The target is a head-tail adaptor protein from Bradyrhizobium. The site addressed by the binder, a nanobody, consists of a loop and nearby strands.

Target sequence: MTVLLRNTFKAWIDRAPGAPPKLVMVGDVRVPTDGWQARLTRRSPQGINPKILILDVKTQQPGGEAQEAITTILLRYEESPPQDEYGQVMIANGKAEIVVRVCGSN

Starting nanobody: ELQLVESGGGLVQAGGSLTVSCAASGFTFSNDINGWSRQAPGKERELVAYIDSGGSTGYEDTVKGRFTISRDNAKNTLYLQMNSLKPEDTAMYYCARSILTPDYREYWGQGTQVTVSG

Here is the predicted structure of the unmutated complex.
């Protein structure tokens, strides 16, 4: 079973000089064995509230033998420039939803 | 129970106008983000317009200046006034509500068809 580690999820706007602003989201997912893959994908279509960016966690189980070792995968999503002035990001894996505030959003 | 029921769709000539409505029961529009999305055949659903709890509105670029979202709190009804309609506006129009607390939830109506000919 995959578990989103709620307290690890953070979002912010990266405003590097000379580059467009970038929305960055990071967080951890716990998986039951080694060999899992996980990524954040932008939900398509988005929802009715344009100030909330919805991201889905896509996971893939290992195709063969895997050791029973609980493993943590770092998730990272970037969007540059952000398609809207997001105040929050919602992260969903089909069983749980986490909403985090975007730091540095104006 | 929460319900959203759209009405007012129909067939209209290009350049014409139409108003679609969304009646709500089990909640009030004034406290949430509410809006309209549309889905044309073979295309992905897209946001058309929204109105927030403070009355601020936003529009998708291709409808700006032609469409107006409004809310009548006494009737608990959300409206979309569509002017200068184009064949590209042909779609199923859905009313939706977004709430954030305690968890993020969206509620969607069944849709009302708008068909623009010519």
């Amino acid at each position: 079973m995959t578990v989103l580690l709620r307290n690890t999820f953070k979002a912010w706007i990266d405003r590097a000089p000379g580059a467009p602003p970038k929305l960055v989201m990071v967080g951890d997912v716990r998986v039951p064995t080694d060999g899992w893959q996980a990524r954040l994908t932008r939900r398509s279509p988005q929802g009715i509230n344009p100030k909330i960016l919805i991201l889905d966690v896509k996971t893939q189980q290992p195709g063969g033998e895997a050791q029973e070792a609980i493993t943590t995968i770092l998730l990272r999503y970037e969007e540059s420039p952000p398609q809207d002035e997001y105040g929050q990001v919602m992260i969903a894996n089909g069983k749980a939803e986490i909403v985090v505030r975007v730091c540095g959003s104006n | 129970e929460l319900q959203l029921v759209e009405s007012g769709g129909g067939l209209v000539q290009a350049g014409g106008s139409l108003t679609v409505s969304c009646a709500a029961s089990g909640f009030t529009f004034s406290n949430d983000i509410n809006g309209w999305s549309r889905q044309a055949p073979g295309k992905e659903r897209e946001l058309v317009a929204y109105i927030d709890s403070g009355g601020s509105t936003g529009y998708e670029d291709t409808v700006k200046g032609r469409f107006t979202i409004s809310r009548d709190n006494a009737k608990n009804t959300l409206y979309l006034q569509m002017n200068s309609l184009k064949p590209e506006d042909t779609a199923m129009y859905y009313c939706a509500r977004s709430i954030l607390t305690p968890d993020y939830r969206e509620y969607w109506g069944q849709g009302t068809q708008v068909t623009v000919s010519g």

The target loop runs from S44 to K51, and the strands contribute I52, I54, Q88, M90, E97 and V99. Numbering is sequential along each chain and follows no antibody scheme. All structures and effects of mutation are computed predictions, not measurements. Each variant is built on and compared with the reference, the best design so far, which is initially the starting nanobody. Mutations are always in the binder.

## Variant 1

N34→M with G35→D gives a large predicted loss in affinity. In the reference CDR1, N34 has no steady target contact and G35 grazes target I48. The variant cannot be placed confidently on the target. A charge beside hydrophobic I48 may be responsible, but the two mutations are not separated.

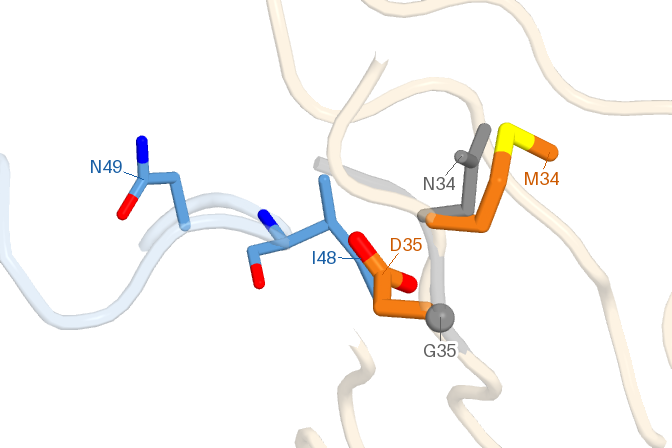
G35→D and N34→M overlaid on the reference pose near target I48 and N49, with old side chains gray, new ones orange and target residues blue. In every panel, a dashed line is a polar contact in that particular model; only those that persist from model to model count as bonds in the text.

## Variant 2

On this prediction, A96→F with Y104→W would make binding much weaker. In CDR3, A96 rests against target I48, and Y104 against target I52 and M90. No reliable binding mode remains, possibly because one or both larger side chains lack room.

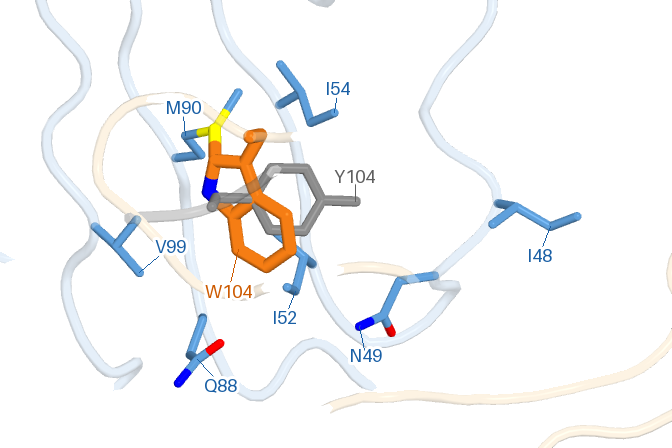
Y104→W among target residues including I52, I54 and M90.

## Variant 3

In modelled binding, G54→D with R105→K is about on par with the reference. Neither position 54 (CDR2) nor 105 (CDR3) steadily contacts the target before or after, which may explain the tolerance. Framework E44 loses its packing against target P45, and the mutations are not kept.

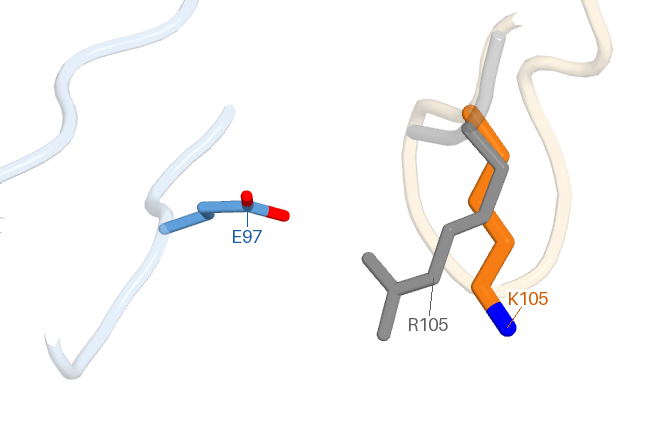
R105→K beside target E97.

## Variant 4

I33→T gives a predicted gain in affinity and is carried forward. The CDR1 isoleucine lies against target N49, and threonine keeps that contact while adding a hydrogen bond. A smaller side chain may fit better beside the asparagine, although this comparison cannot separate size from hydrogen bonding.

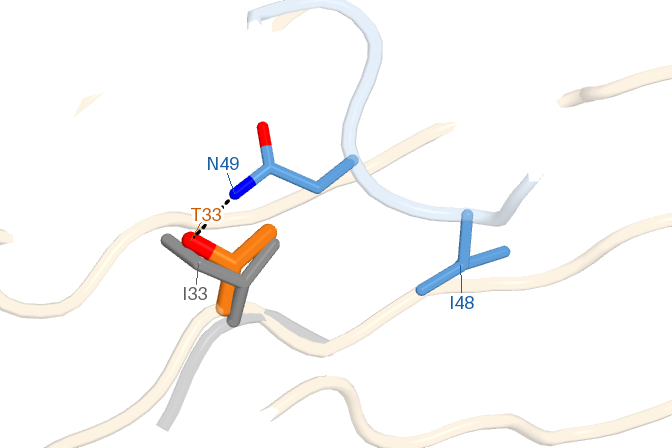
I33→T beside target I48 and N49.

## Variant 5

S98→G with D103→T is expected to make binding stronger, and both CDR3 mutations enter the reference. S98 grazes target I48 and N49, whereas glycine grazes only I48. D103 has no steady contact, while threonine lightly touches target E97 and V99. Binder E106 also gains packing against target I48. Removing a negative charge near E97 may help, as may glycine's backbone freedom, but neither mutation can be credited alone.

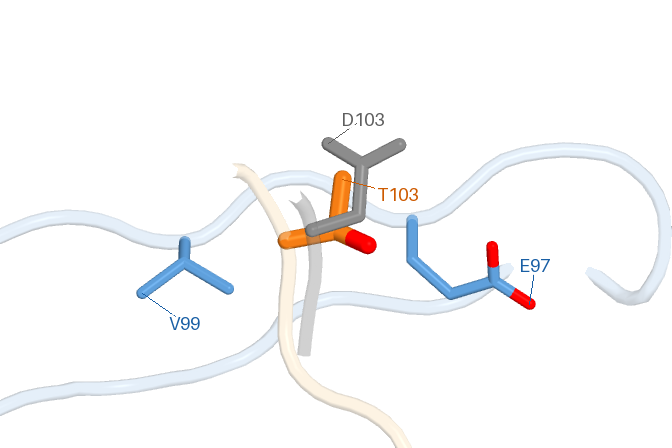
D103→T beside target E97 and V99.

## Variant 6

In modelled binding, E106→T is inferior to the reference. Both side chains at this CDR3 position meet target G47 and I48, but threonine lacks glutamate's hydrogen bond to the I48 backbone, a plausible cause. Binder E44 also loses packing against target S44 and P45. New hydrogen bonds from binder Y104 to the target backbone at I48 and N49 apparently do not compensate.

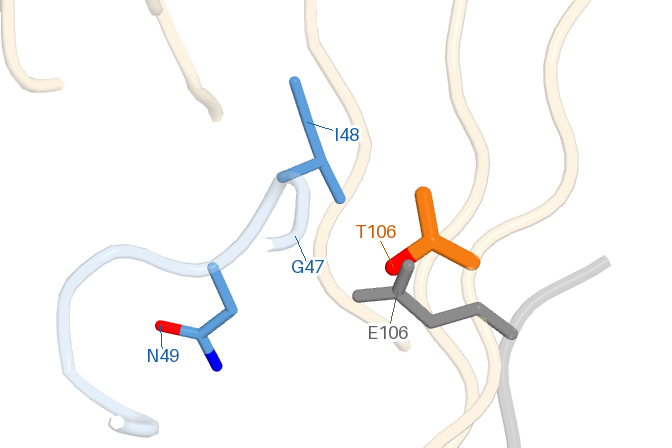
E106→T beside target G47, I48 and N49.

## Variant 7

G35→M with E106→Y gives a large predicted loss in affinity. Both original residues adjoin target I48, with E106 hydrogen-bonded to its backbone. The variant has no dependable placement, so crowding by the bulkier side chains and loss of that bond are only possible explanations.

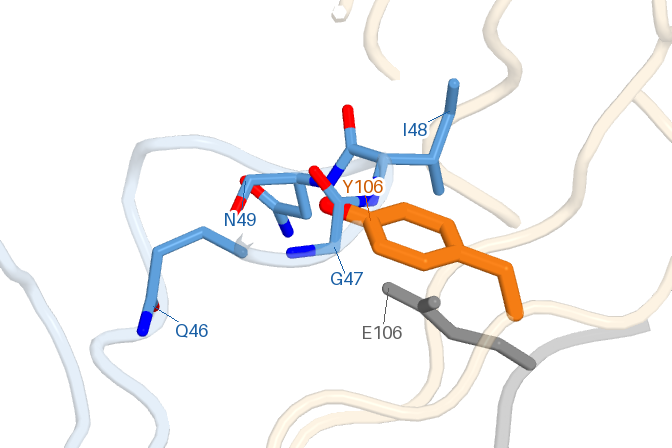
E106→Y overlaid on the reference pose beside target Q46 to N49.

## Variant 8

On this prediction, Y104→F would make binding weaker. Phenylalanine keeps the contact with target M90 but loses that with I52. Only the hydroxyl is removed, suggesting that it helps fill the space or position the ring against the strands.

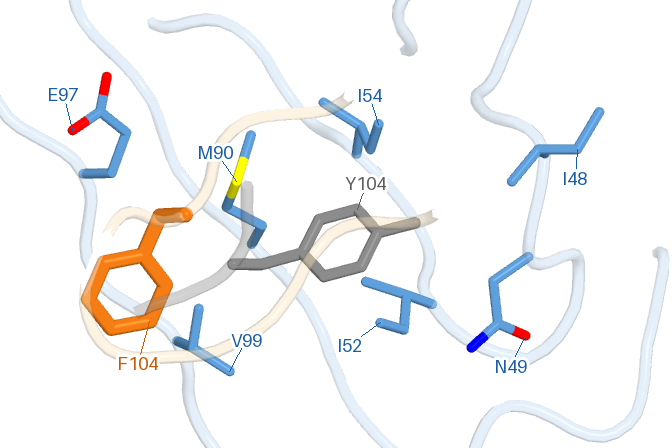
Y104→F among target residues including N49, I52 and M90.

## Variant 9

In modelled binding, G35→I with Y50→L is far inferior to the reference. G35 originally sits at the edge of target I48, and Y50 in CDR2 lies against target P50. No convincing complex emerges. Aromatic rings pair well with proline, so losing the ring could matter, as could added bulk at position 35.

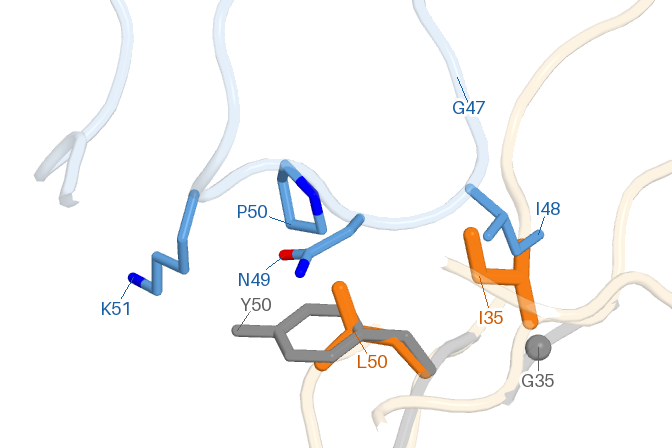
Y50→L and G35→I overlaid on the reference pose beside target G47 to K51.

## Variant 10

L100→V with Y104→E gives a large predicted loss in affinity. These CDR3 residues cover the target strands, L100 at Q88 and V99, and Y104 at I52 and M90. The variant's placement is uncertain. Shortening one side chain and replacing the other with a carboxylate presumably leaves this largely hydrophobic surface poorly matched.

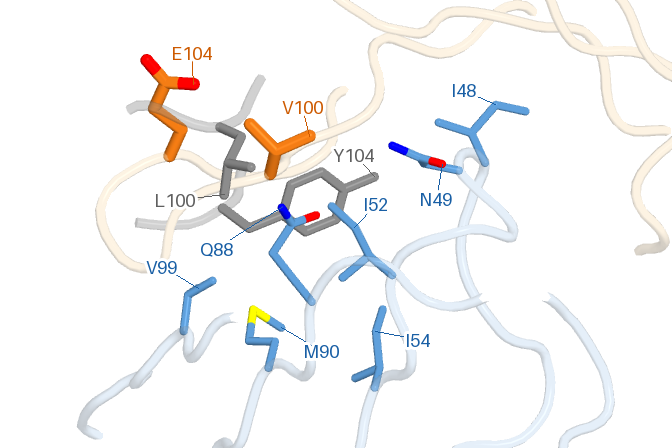
Y104→E and L100→V overlaid on the reference pose near target I52, Q88, M90 and V99.

## Variant 11

N34→S with Y104→F is expected to make binding weaker. Position 34 grazes target I48 before and after. Here phenylalanine retains target I52 and M90 and adds N49 and I54, while binder E106 loses packing against target I48. The result agrees with that for Y104→F alone, but the ring's wider contacts do not explain it.

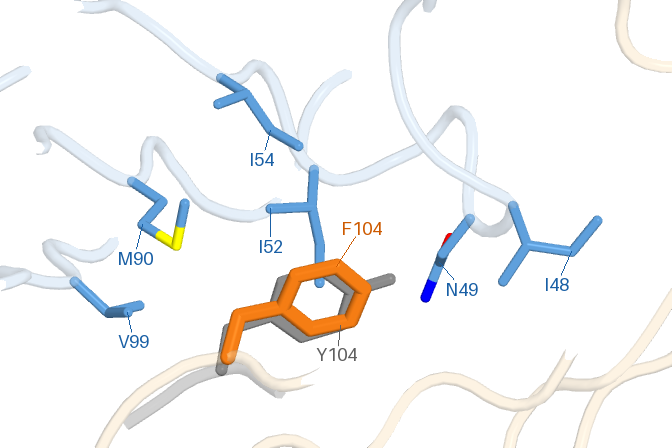
Y104→F among target residues including N49, I52, I54 and M90.

## Variant 12

In modelled binding, L100→I with E106→D falls far below the reference. Position 100 shifts from target Q88 and V99 to I52, while aspartate preserves glutamate's packing and its hydrogen bond to the target I48 backbone. Binder Y104 leaves target M90 and gains hydrogen bonds to the backbone of I48 and N49. Poorer coverage of the strands is a plausible cause, though either mutation could produce it.

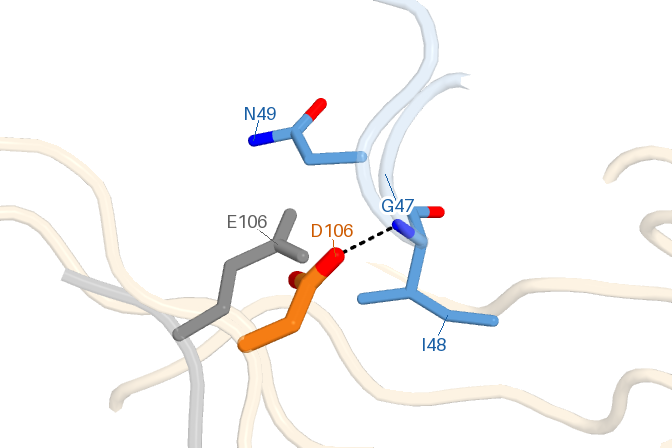
E106→D beside target G47, I48 and N49.

## Variant 13

T33→G with Y104→H gives a large predicted loss in affinity, and no reliable binding mode remains. Glycine removes the side chain that meets target N49, and histidine offers target I52 and M90 a smaller, more polar ring. Either change could contribute.

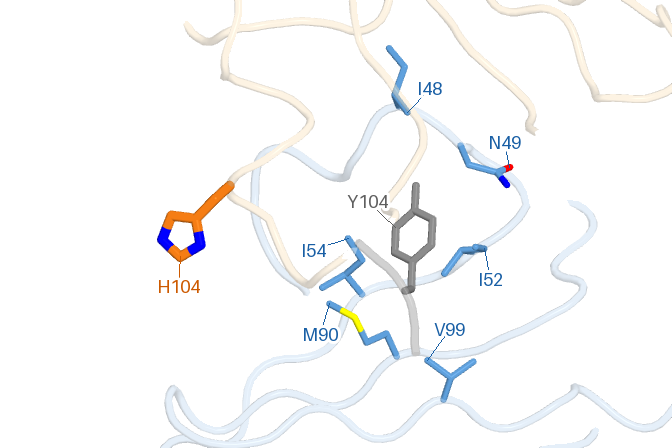
Y104→H overlaid on the reference pose near target I52, I54 and M90.

## Variant 14

On this prediction, T33→V would leave binding about the same, and the reference keeps threonine. Valine, which is similar in shape, lies against target N49 without the hydrogen bond. Threonine's advantage over isoleucine may therefore owe more to size than to its hydroxyl.

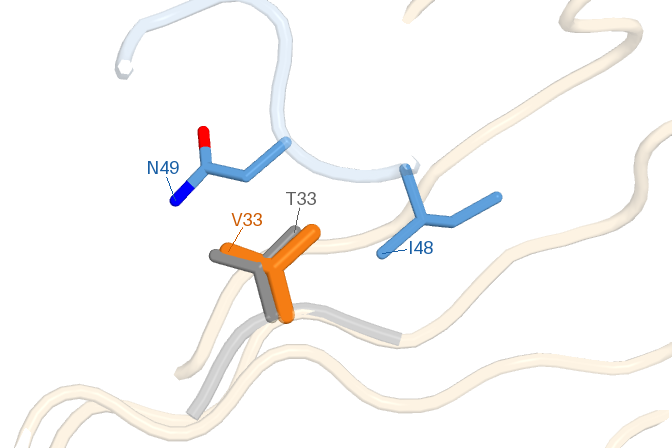
T33→V beside target I48 and N49.

## Variant 15

In modelled binding, S30→T with N34→D is superior to the reference, and both CDR1 mutations are carried forward. Position 30 has no steady target contact in either design, and position 34 only grazes target I48 in both. The contacts do not explain the gain or show which mutation supplies it.

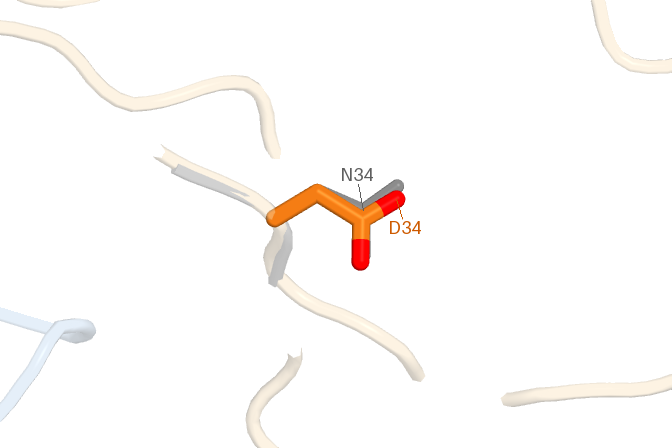
N34→D, with no target residue close enough to be drawn.

## Variant 16

T33→D with Y104→H gives a large predicted loss in affinity. The variant cannot be placed reliably, whereas the reference has T33 on target N49 and Y104 on target I52 and M90. Histidine is shared with variant 13 and is a likely contributor, but it is not tested alone, and the new charge at position 33 may also matter.

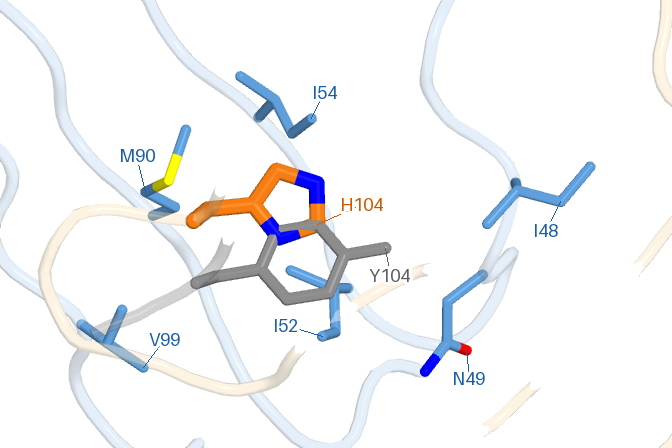
Y104→H overlaid on the reference pose near target N49, I52 and M90.

## Variant 17

T33→V with D34→T is expected to make binding weaker. Valine again keeps the packing against target N49 and loses the hydrogen bond, while position 34 still grazes target I48. The decline comes despite new packing of binder T103 against target E97, and of binder Y104 against target N49 and I54. Since T33→V alone is neutral in the preceding reference, D34→T is the likelier cause, for reasons the contacts leave unclear.

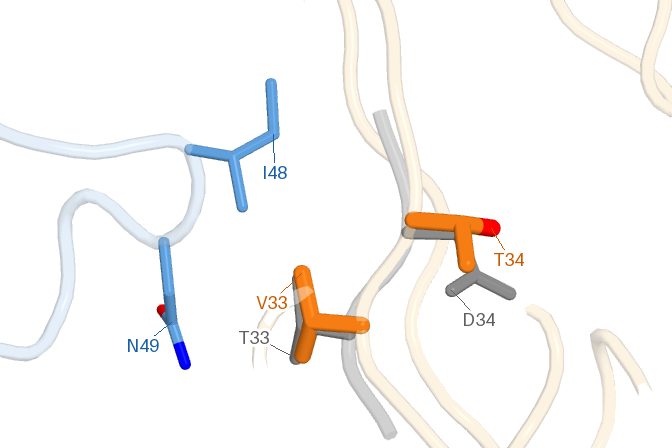
T33→V and D34→T beside target I48 and N49.

## Variant 18

In modelled binding, Y50→R with Y104→F is far inferior to the reference, and no convincing complex emerges. Arginine replaces the ring on target P50 with a flexible, charged chain, and phenylalanine removes the hydroxyl from the residue facing target I52 and M90. The loss exceeds that for Y104→F alone in an earlier reference, suggesting an added cost from Y50→R.

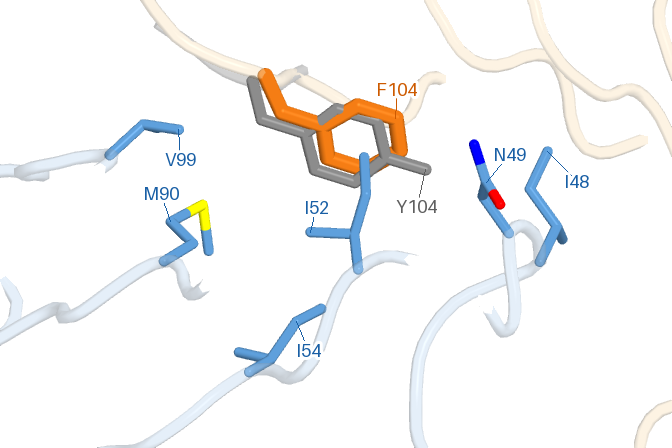
Y104→F among target residues including I52, M90 and V99.

## Final design and target preferences

The best design is variant 15, which carries S30→T, I33→T, N34→D, S98→G and D103→T. It is predicted to bind far better than the starting nanobody, with a confidently modelled interface.

Final sequence: ELQLVESGGGLVQAGGSLTVSCAASGFTFTNDTDGWSRQAPGKERELVAYIDSGGSTGYEDTVKGRFTISRDNAKNTLYLQMNSLKPEDTAMYYCARGILTPTYREYWGQGTQVTVSG

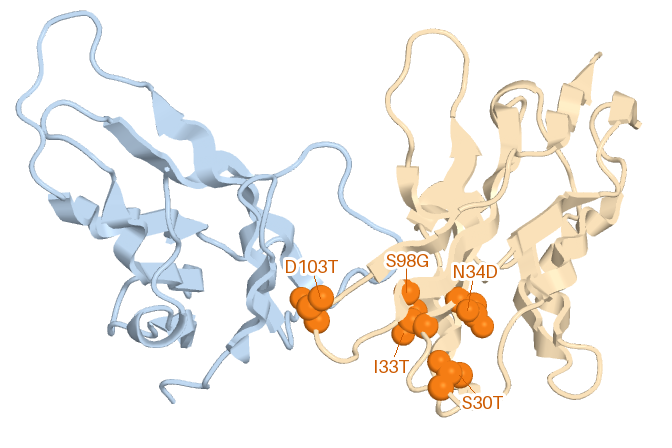
The final complex, with the target pale blue, the binder pale orange and side chains that differ from the start as orange spheres.

The predictions favor a binder that surrounds the target loop and covers the neighboring strands. Binder L47, A96, E106 and W108 enclose target I48, binder Y50 meets target P50, and framework E44 and R45 hydrogen-bond to target S44 and the Q46 backbone. The framework contacts are not tested by mutation. Glutamate, with its bond to the target backbone, is preferred to threonine at binder position 106. Over the strands, tyrosine at position 104 is preferred even to phenylalanine, and the best designs keep leucine at 100. Position 33 suits a compact threonine or valine.

Evidence from paired mutations also favors aspartate at 34 alongside T30, and glycine at 98 alongside T103. With the same caution, the predictions argue against bulk or charge at 35, a large side chain at 96, loss of the aromatic ring at 50, and tryptophan, histidine or glutamate at 104.